Side-chain substitutions in a minibinder against a NifU family protein

An arginine projects from a helix of the target, a NifU family protein from Rhodocyclales, beside a patch of glycines and a leucine that borders a strand. The binder is a helical miniprotein of 94 residues.

Target sequence, possibly one domain of the full protein: MTTTTPHTIRAVPLQPADLPVIEQVLAGIRPRIQADGGDIELHSASGDTVVVRMQGKCMGCIQSGETLGAIRRQLMHALGKAVRVIPALER

Starting binder sequence: PPPGELSDAALRNLGIVIFLFAQKVDNLRLEGSPAALRAARIAARLIRRLRRARRGRRARRSARIIEQILRQFRAAGVNTHHLVAAANQARRAN

Predicted complex (target, then binder):
Amino acid sequence: MTTTTPHTIRAVPLQPADLPVIEQVLAGIRPRIQADGGDIELHSASGDTVVVRMQGKCMGCIQSGETLGAIRRQLMHALGKAVRVIPALER
Amino acid sequence: PPPGELSDAALRNLGIVIFLFAQKVDNLRLEGSPAALRAARIAARLIRRLRRARRGRRARRSARIIEQILRQFRAAGVNTHHLVAAANQARRAN
């Protein structure tokens, strides 16, 4: 997997003002996930970490790792910040 | 699934493990120290082999490669607790 990282990526913590941007990124990806019978939502965002809740028993047509990678890339591009994306445990 | 083959659940969980490993490689590249860059290069290579083992549903080979990657991260001073947890969840799903 090739990751594109902007040259201006900063190692600074996420702020409340970042939340609308994070939600916009997730909203852009949700239709594809929903088409596969799943869903995604923001669980929390603090420090350098965005925790997402992935729902649905099957992410079979879209690999969960590829989706998480796309989310991370889009978040870093939109925020200009180095972030970690962690899936919350979900049943 | 046949013996030695990854189940569908294990394949999905392994996809998440691969993402987490790739994410750590990217973070090491951003850190940029000589040790971090060396670990990132070695781990990136192992991740490509892990992807191939996953495509072949090779349960034992995937587990061996996961352990090799974790060893590289630990050698670079990376805290691997959450990576180990994700890897164990993938093994249990099989």
């Amino acid at each position: 997997m090739t990751t594109t990282t902007p040259h201006t990526i900063r190692a600074v913590p996420l702020q409340p003002a970042d939340l609308p941007v994070i939600e916009q990124v997730l909203a852009g990806i949700r239709p594809r996930i929903q088409a596969d019978g799943g869903d995604i939502e923001l669980h929390s965002a603090s420090g350098d970490t965005v925790v997402v809740r992935m729902q649905g028993k099957c992410m079979g047509c879209i690999q969960s790792g590829e989706t998480l990678g796309a989310i991370r890339r889009q978040l870093m591009h939109a925020l200009g910040k180095a972030v970690r994306v962690i899936p919350a445990l979900e049943r | 699934p046949p013996p030695g083959e990854l189940s569908d659940a294990a394949l999905r969980n392994l996809g998440i493990v691969i993402f987490l490993f790739a994410q750590k490689v990217d973070n090491l590249r951003l850190e940029g120290s000589p040790a971090a860059l060396r670990a990132a290069r070695i781990a990136a290579r192992l991740i490509r082999r892990l992807r191939r083992a996953r495509r072949g549903r090779r349960a034992r080979r995937s587990a061996r490669i996961i352990e090799q990657i974790l060893r590289q991260f630990r050698a670079a001073g990376v805290n691997t607790h959450h990576l180990v947890a994700a890897a164990n969840q993938a093994r249990r799903a099989n």

At the start, helix 1 of the binder meets the target through Ile16, Phe19, Gln23 and Asp26, the last forming a salt bridge with that arginine, target Arg72. Structures and outcomes alike are computed, so a prediction rather than an experiment settles each comparison. Every trial makes a substitution in the reference, meaning the best binder so far, and is judged against it.

1. Phe19, in binder helix 1, lies against target Gly65, Leu68, Gly69, Arg72 and Val85. What does Phe19Ile do? Result: The variant scores far below the reference and is dropped. The prediction cannot place the binder with confidence, so there are no new contacts to interpret. Glycines leave a helix surface open for a flat ring to cover, and isoleucine, shorter and branched near the backbone, probably cannot cover it in the same way.

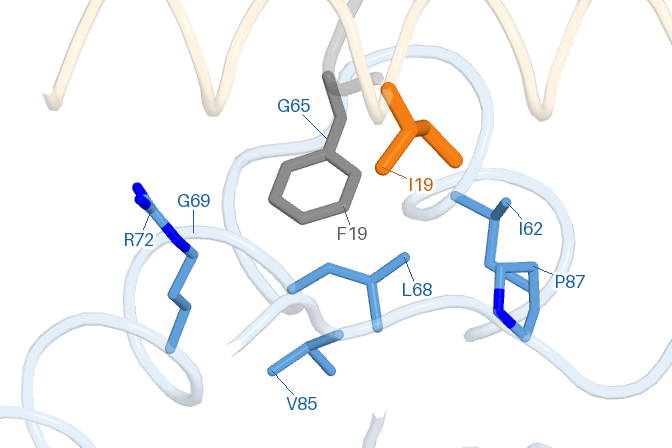
Phe19Ile near target Gly65, Leu68, Gly69, Arg72 and Val85, with the old side chain in gray, the new one in orange and target residues in blue. Here and below, any dashes link polar atoms that lie close in one sampled model; the discussion ignores those that don't recur across predictions.

2. Ala85, in binder helix 4, has no consistent contact with the target. How does Ala85Arg fare? Result: It comes out ahead in the prediction and becomes the reference. The arginine just grazes target Leu89. Its length may let helix 4 reach the edge of the site, though so light a contact does not fully explain the gain.

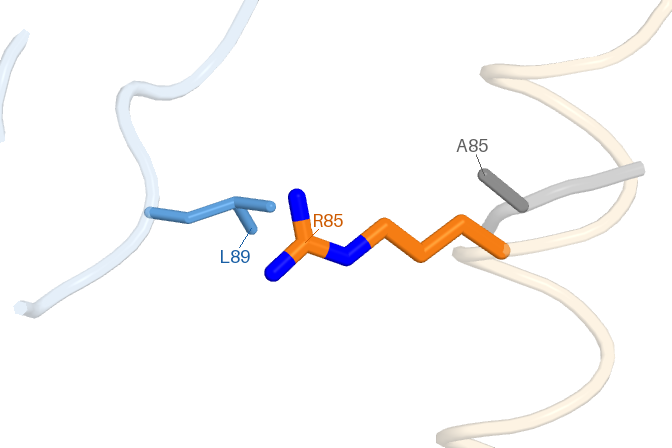
Ala85Arg with target Leu89.

3. Asn27, in binder helix 1, only brushes target Arg72 and Arg84. What follows from Asn27Phe? Result: The modelled interaction gets much stronger, and Phe27 is carried forward. The ring rests against target Ala11, Ala82, Val83 and Arg84. The likely reason is that a large hydrophobic side chain buries a mostly nonpolar patch that the small, polar asparagine leaves uncovered.

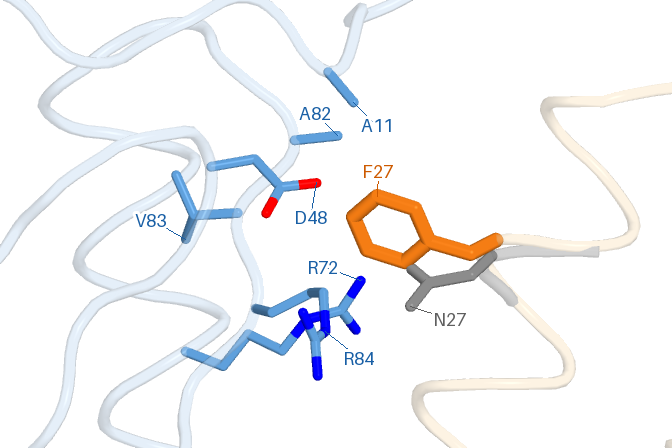
Asn27Phe with target Ala11, Arg72, Ala82, Val83 and Arg84.

4. Ile16, in binder helix 1, touches target Ser64 and Leu68. What is the effect of Ile16Phe? Result: Computed binding goes down, so Ile16 stays. The phenylalanine contacts target Gln63, Leu68 and Pro87, and its backbone hydrogen-bonds to that of target Ser64, but the binder shifts position. Binder Phe27 trades target Ala11 for Asp48, binder Gln23 stops packing against target Val85, and binder Arg54 loses a hydrogen bond to the backbone of target Ile62. The ring seems too bulky to fit without disturbing the rest of the interface.

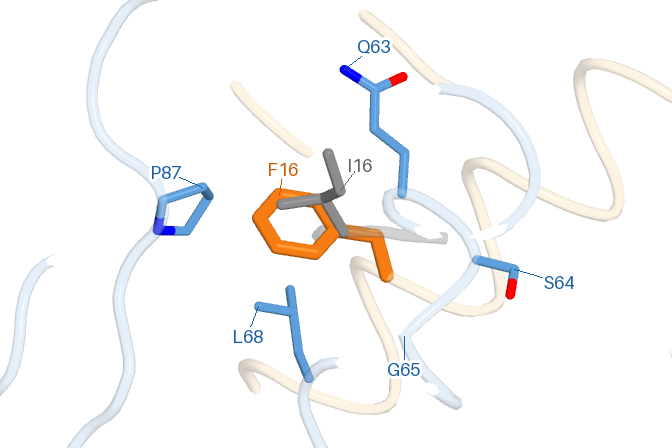
Ile16Phe with target Gln63, Ser64, Leu68 and Pro87.

5. Binder Phe19 spans the target's helical patch and reaches Val85 on the neighbouring strand. Does Phe19Tyr change the ranking? Result: The two designs score about level, and phenylalanine is retained. Tyrosine keeps the same neighbours and adds a hydrogen bond to the backbone of target Val85, while binder Gln23 loses its packing against that valine. The shared ring appears to do the work, with no net benefit from the hydroxyl.

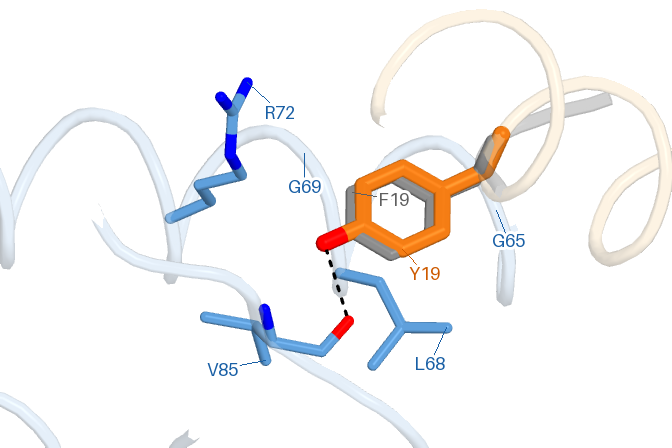
Phe19Tyr with target Gly65, Leu68, Gly69, Arg72 and Val85.

6. The same binder ring touches both the nonpolar Leu68 and the positively charged Arg72 of the target. How does Phe19Asp compare? Result: It falls far behind in the prediction and is discarded. No reliable bound arrangement emerges. Aspartate could in principle pair with an arginine, but here it removes the ring and probably puts a charge, which is costly to take out of water, against a largely nonpolar surface.

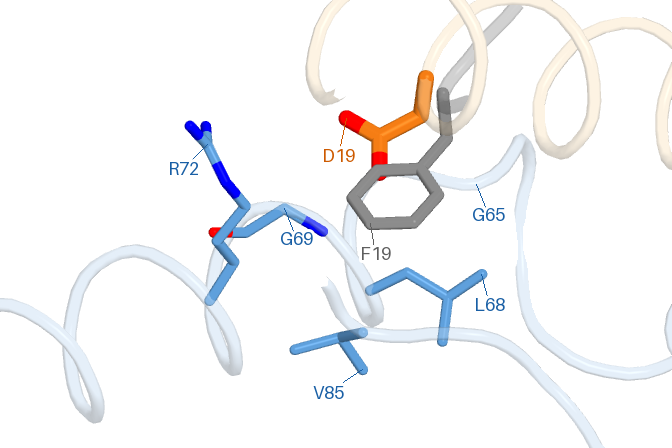
Phe19Asp with target Gly65, Leu68, Gly69, Arg72 and Val85.

7. Lys24, in binder helix 1, sits close to target Arg84, which is also positive. What happens with Lys24Glu? Result: Computed binding goes up, and Glu24 joins the reference. The glutamate lies against target Arg84 and forms a salt bridge with it. Elsewhere, binder His82 gains contact with target Ile86, and binder Arg54 gives up its hydrogen bond to the backbone of target Ile62. Turning a repulsion into an attraction is the most plausible source of the gain.

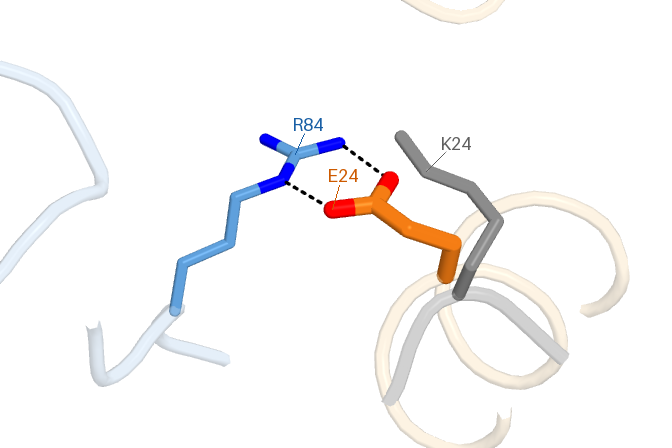
Lys24Glu with target Arg84.

8. Binder Phe27 covers target Ala11, Ala82, Val83 and Arg84. Where does Phe27Trp rank? Result: It roughly ties with the reference, which keeps Phe27. Tryptophan covers the same residues, reaches target Asp48 and hydrogen-bonds to the backbone of target Val83, while binder Arg85 loses contact with target Leu89. Phenylalanine may already bury most of the useful surface.

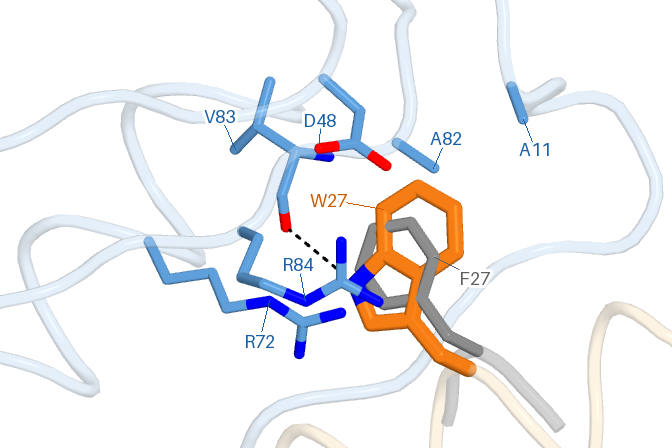
Phe27Trp with target Ala11, Asp48, Ala82, Val83 and Arg84.

9. Arg54, in binder helix 2, has no lasting target contact in the current reference. What comes of Arg54Met? Result: The modelled interaction is essentially unchanged, and the substitution is not kept. Methionine finds no steady partner either, which suggests that the charge here matters little to the interface.

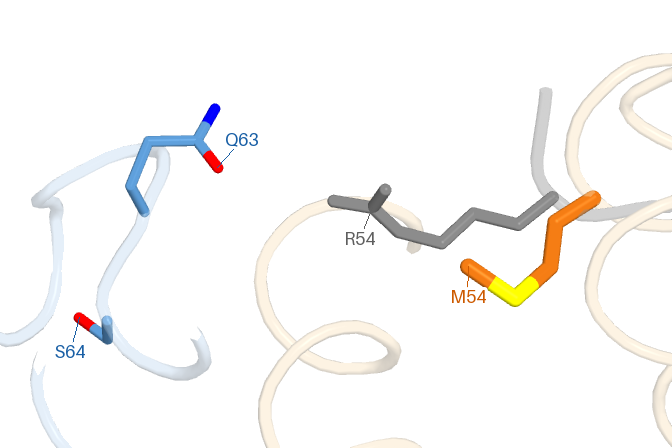
Arg54Met with target Gln63 and Ser64.

10. Ala86, in binder helix 4, makes no regular contact with the target. How does the prediction respond to Ala86Phe? Result: Computed binding holds steady, so alanine remains. The ring does settle against target Ile86, Pro87 and Leu89. These contacts do not explain the tie, but they show that added hydrophobic contact need not improve a prediction.

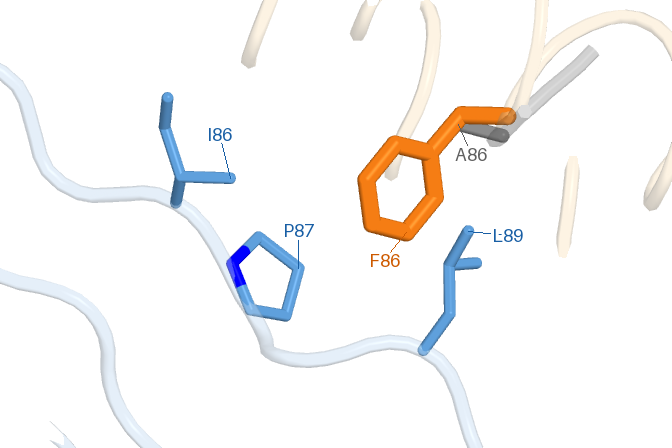
Ala86Phe with target Ile86, Pro87 and Leu89.

11. Leu20, in binder helix 1, lightly touches target Val85, Ile86 and Pro87. What does Leu20His do? Result: The modelled interaction gets weaker, and Leu20 stays. Histidine rests on target Ile86, and binder Gln23 no longer packs against target Val85. That packing also disappears in trial 5 without a penalty, so the likelier cause is that a rigid, polar ring suits this nonpolar stretch of strand less well than leucine does.

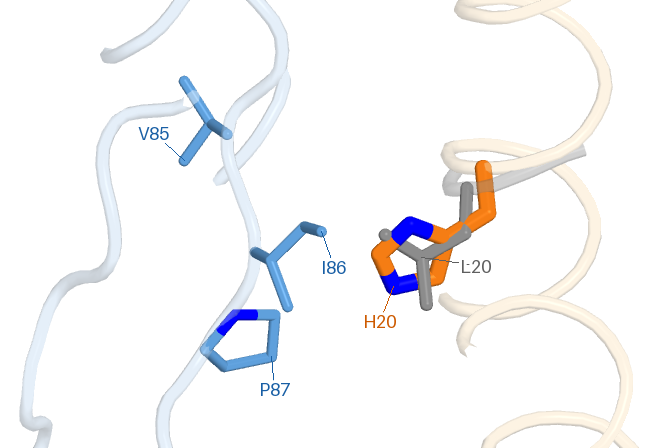
Leu20His with target Val85, Ile86 and Pro87.

12. Ala87, in binder helix 4, has no steady partner on the target. Does Ala87Val make a difference? Result: The variant scores about the same and is set aside. Valine also stays clear of the target, so its extra bulk presumably has nothing to act on.

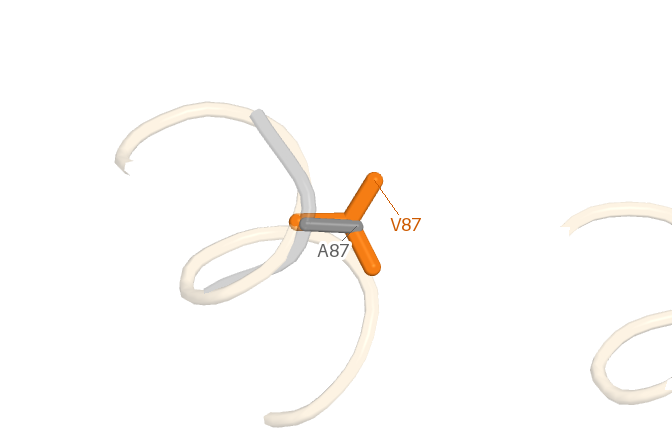
Ala87Val, with no target residue close enough to be drawn.

13. Gln23, in binder helix 1, lies against target Arg72, Arg84 and Val85, hydrogen-bonding to Arg72 and to the backbone of Val85. How does Gln23Val fare? Result: Neither design clearly leads, and glutamine is retained. Valine loses the hydrogen bonds but still touches both target arginines. The bonds may be worth little overall, since polar groups must give up bonds to water in order to form them.

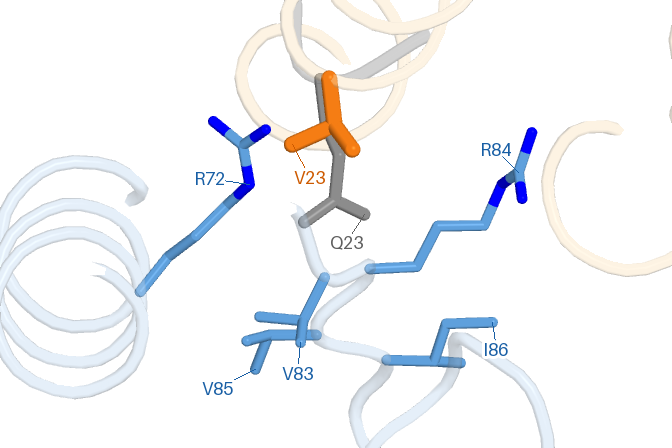
Gln23Val with target Arg72, Arg84 and Val85.

14. Gly4 lies in a loop near the binder's N terminus, with no stable target contact. What is the effect of Gly4Asp? Result: Computed binding hardly moves, and the reference stands. The aspartate does not engage the target either, and its charge is probably too distant to matter.

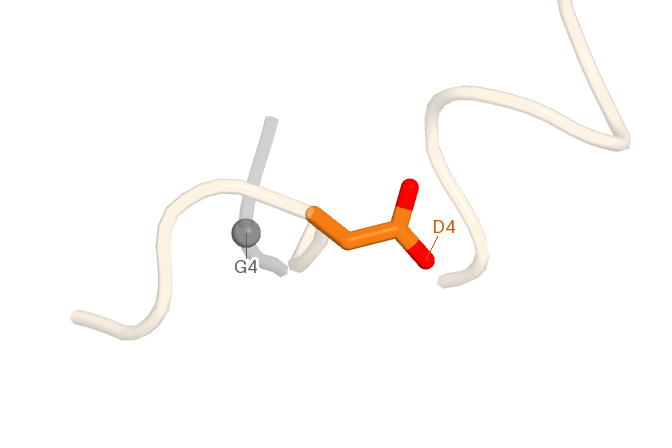
Gly4Asp, with no target residue near enough to appear.

15. Gln89, in binder helix 4, skims the target's Leu89. What follows from Gln89Asn? Result: It comes out even in the prediction and is not adopted. Asparagine makes the same glancing contact, so the length of the amide side chain seems unimportant at this edge of the site.

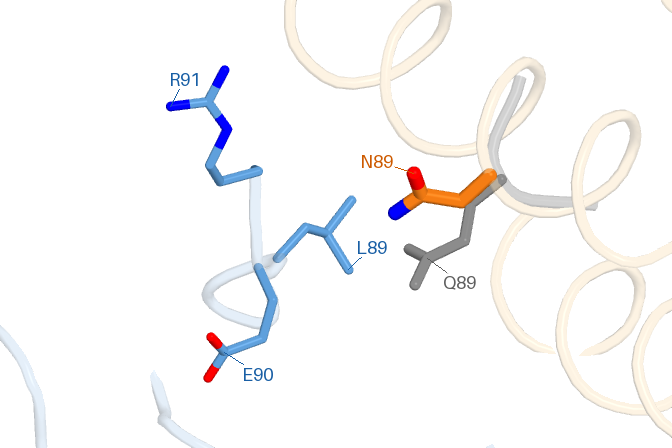
Binder Gln89Asn with target Leu89, Glu90 and Arg91.

16. Arg12, in binder helix 1, touches Gly60 in a target loop and hydrogen-bonds to its backbone. Where does Arg12Pro rank? Result: It scores on a par with the reference, and Arg12 stays. Proline sits against target Met59 and Gly60 without the hydrogen bond, and binder Arg85 loses contact with target Leu89. Proline often disrupts helices, and its place toward the start of this one may explain why the prediction tolerates it.

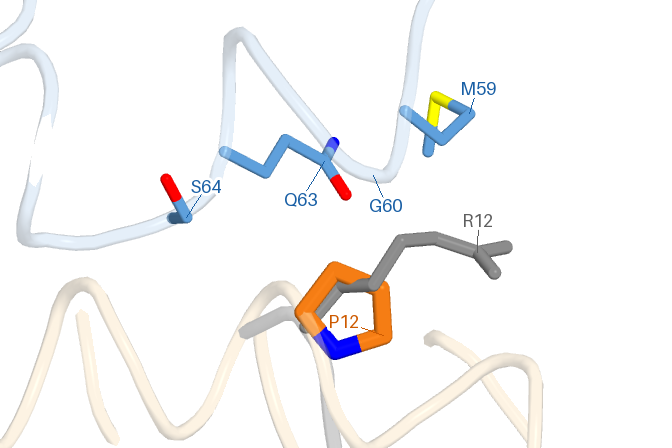
Arg12Pro with target Met59 and Gly60.

17. With binder Arg12 still bonded to the backbone of target Gly60, what happens with Arg12Val? Result: The modelled interaction is about as strong as before, leaving the reference in place. Valine contacts target Cys61 and Ile62 instead. Arginine, proline and valine each meet this loop differently yet rank alike, which suggests that no particular contact there is essential.

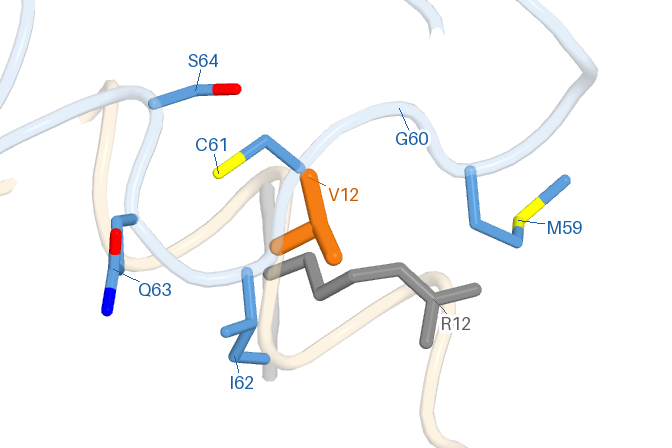
Arg12Val with target Gly60, Cys61 and Ile62.

18. Binder Phe19 continues to cover target Gly65, Leu68, Gly69, Arg72 and Val85. How does Phe19Leu compare? Result: It scores below the reference and is dropped. Leucine holds on to target Leu68 alone. Binder Ile16 moves from target Leu68 to Pro87, binder Arg12 stops packing against target Gly60, and binder Gln23 loses its hydrogen bond to target Arg72. Taken with the isoleucine, aspartate and tyrosine variants, this suggests that hydrophobicity is not enough, and that a broad aromatic face spans the patch and helps seat the helix.

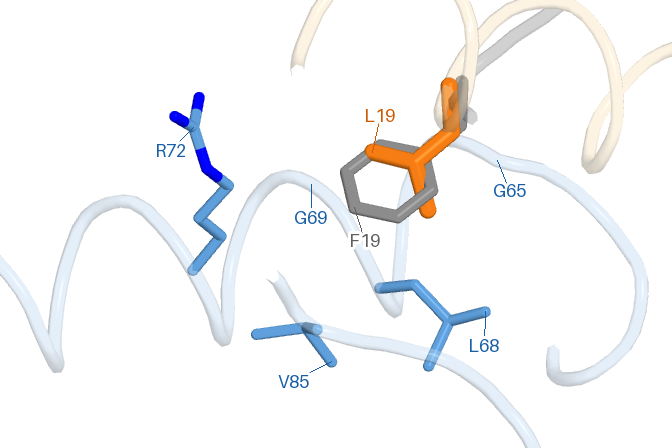
Phe19Leu with target Gly65, Leu68, Gly69, Arg72 and Val85.

19. Ala86, in binder helix 4, still lacks a consistent target contact. What does Ala86Arg do? Result: Computed binding stays about where it is, and alanine is kept. The arginine lies along target Pro87 and Leu89 and hydrogen-bonds to the backbone of that proline. Like phenylalanine here, it adds contacts without a predicted benefit, perhaps because this edge of the site is too exposed for them to contribute much.

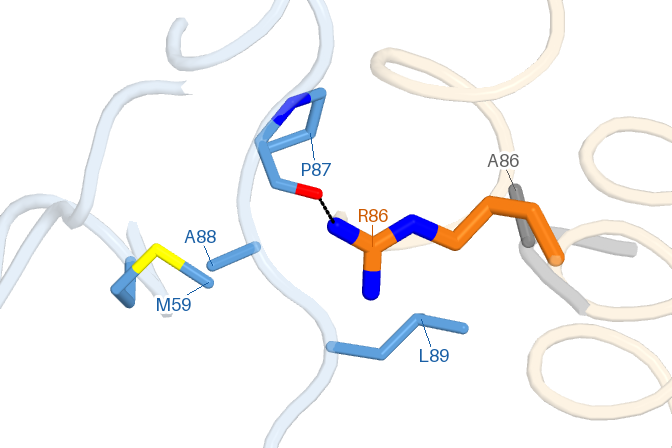
Ala86Arg with target Pro87 and Leu89.

The best design overall is the reference set in trial 7. It carries Lys24Glu/Asn27Phe/Ala85Arg, scores far above the starting binder and has a confidently predicted interface.

Final binder sequence: PPPGELSDAALRNLGIVIFLFAQEVDFLRLEGSPAALRAARIAARLIRRLRRARRGRRARRSARIIEQILRQFRAAGVNTHHLVRAANQARRAN

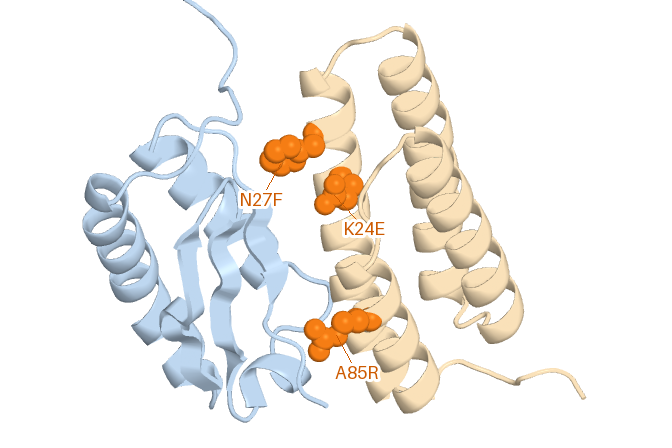
The whole final complex, with the target in pale blue, the binder in pale orange and the side chains that differ from the start as orange spheres.

The predictions favor a binder whose helix 1 presents two aromatic rings. Position 19 takes phenylalanine or tyrosine, lying over target Gly65, Leu68 and Gly69 and reaching Arg72 and Val85. Position 27 takes phenylalanine or tryptophan, covering target Ala11, Ala82, Val83 and Arg84. Nearby, aliphatic side chains are preferred to the alternatives tried, with isoleucine at position 16 and leucine at position 20.

Around this core, the predictions favor negative charge facing the target's arginines. Binder Glu24 pairs with target Arg84, and binder Asp26 pairs with target Arg72, although no trial tests the aspartate. In helix 4, arginine is favored over alanine at position 85, near target Leu89. Binder positions 12 and 23 touch the target but tolerate losing their hydrogen bonds, and the substitutions tried at positions 4, 54, 86, 87 and 89 make little predicted difference.

The choices to avoid in the binder, according to the predictions, are a non-aromatic residue at position 19, above all isoleucine or aspartate, a bulky ring at 16, a polar ring at 20, a positive charge at 24 and a small polar side chain at 27.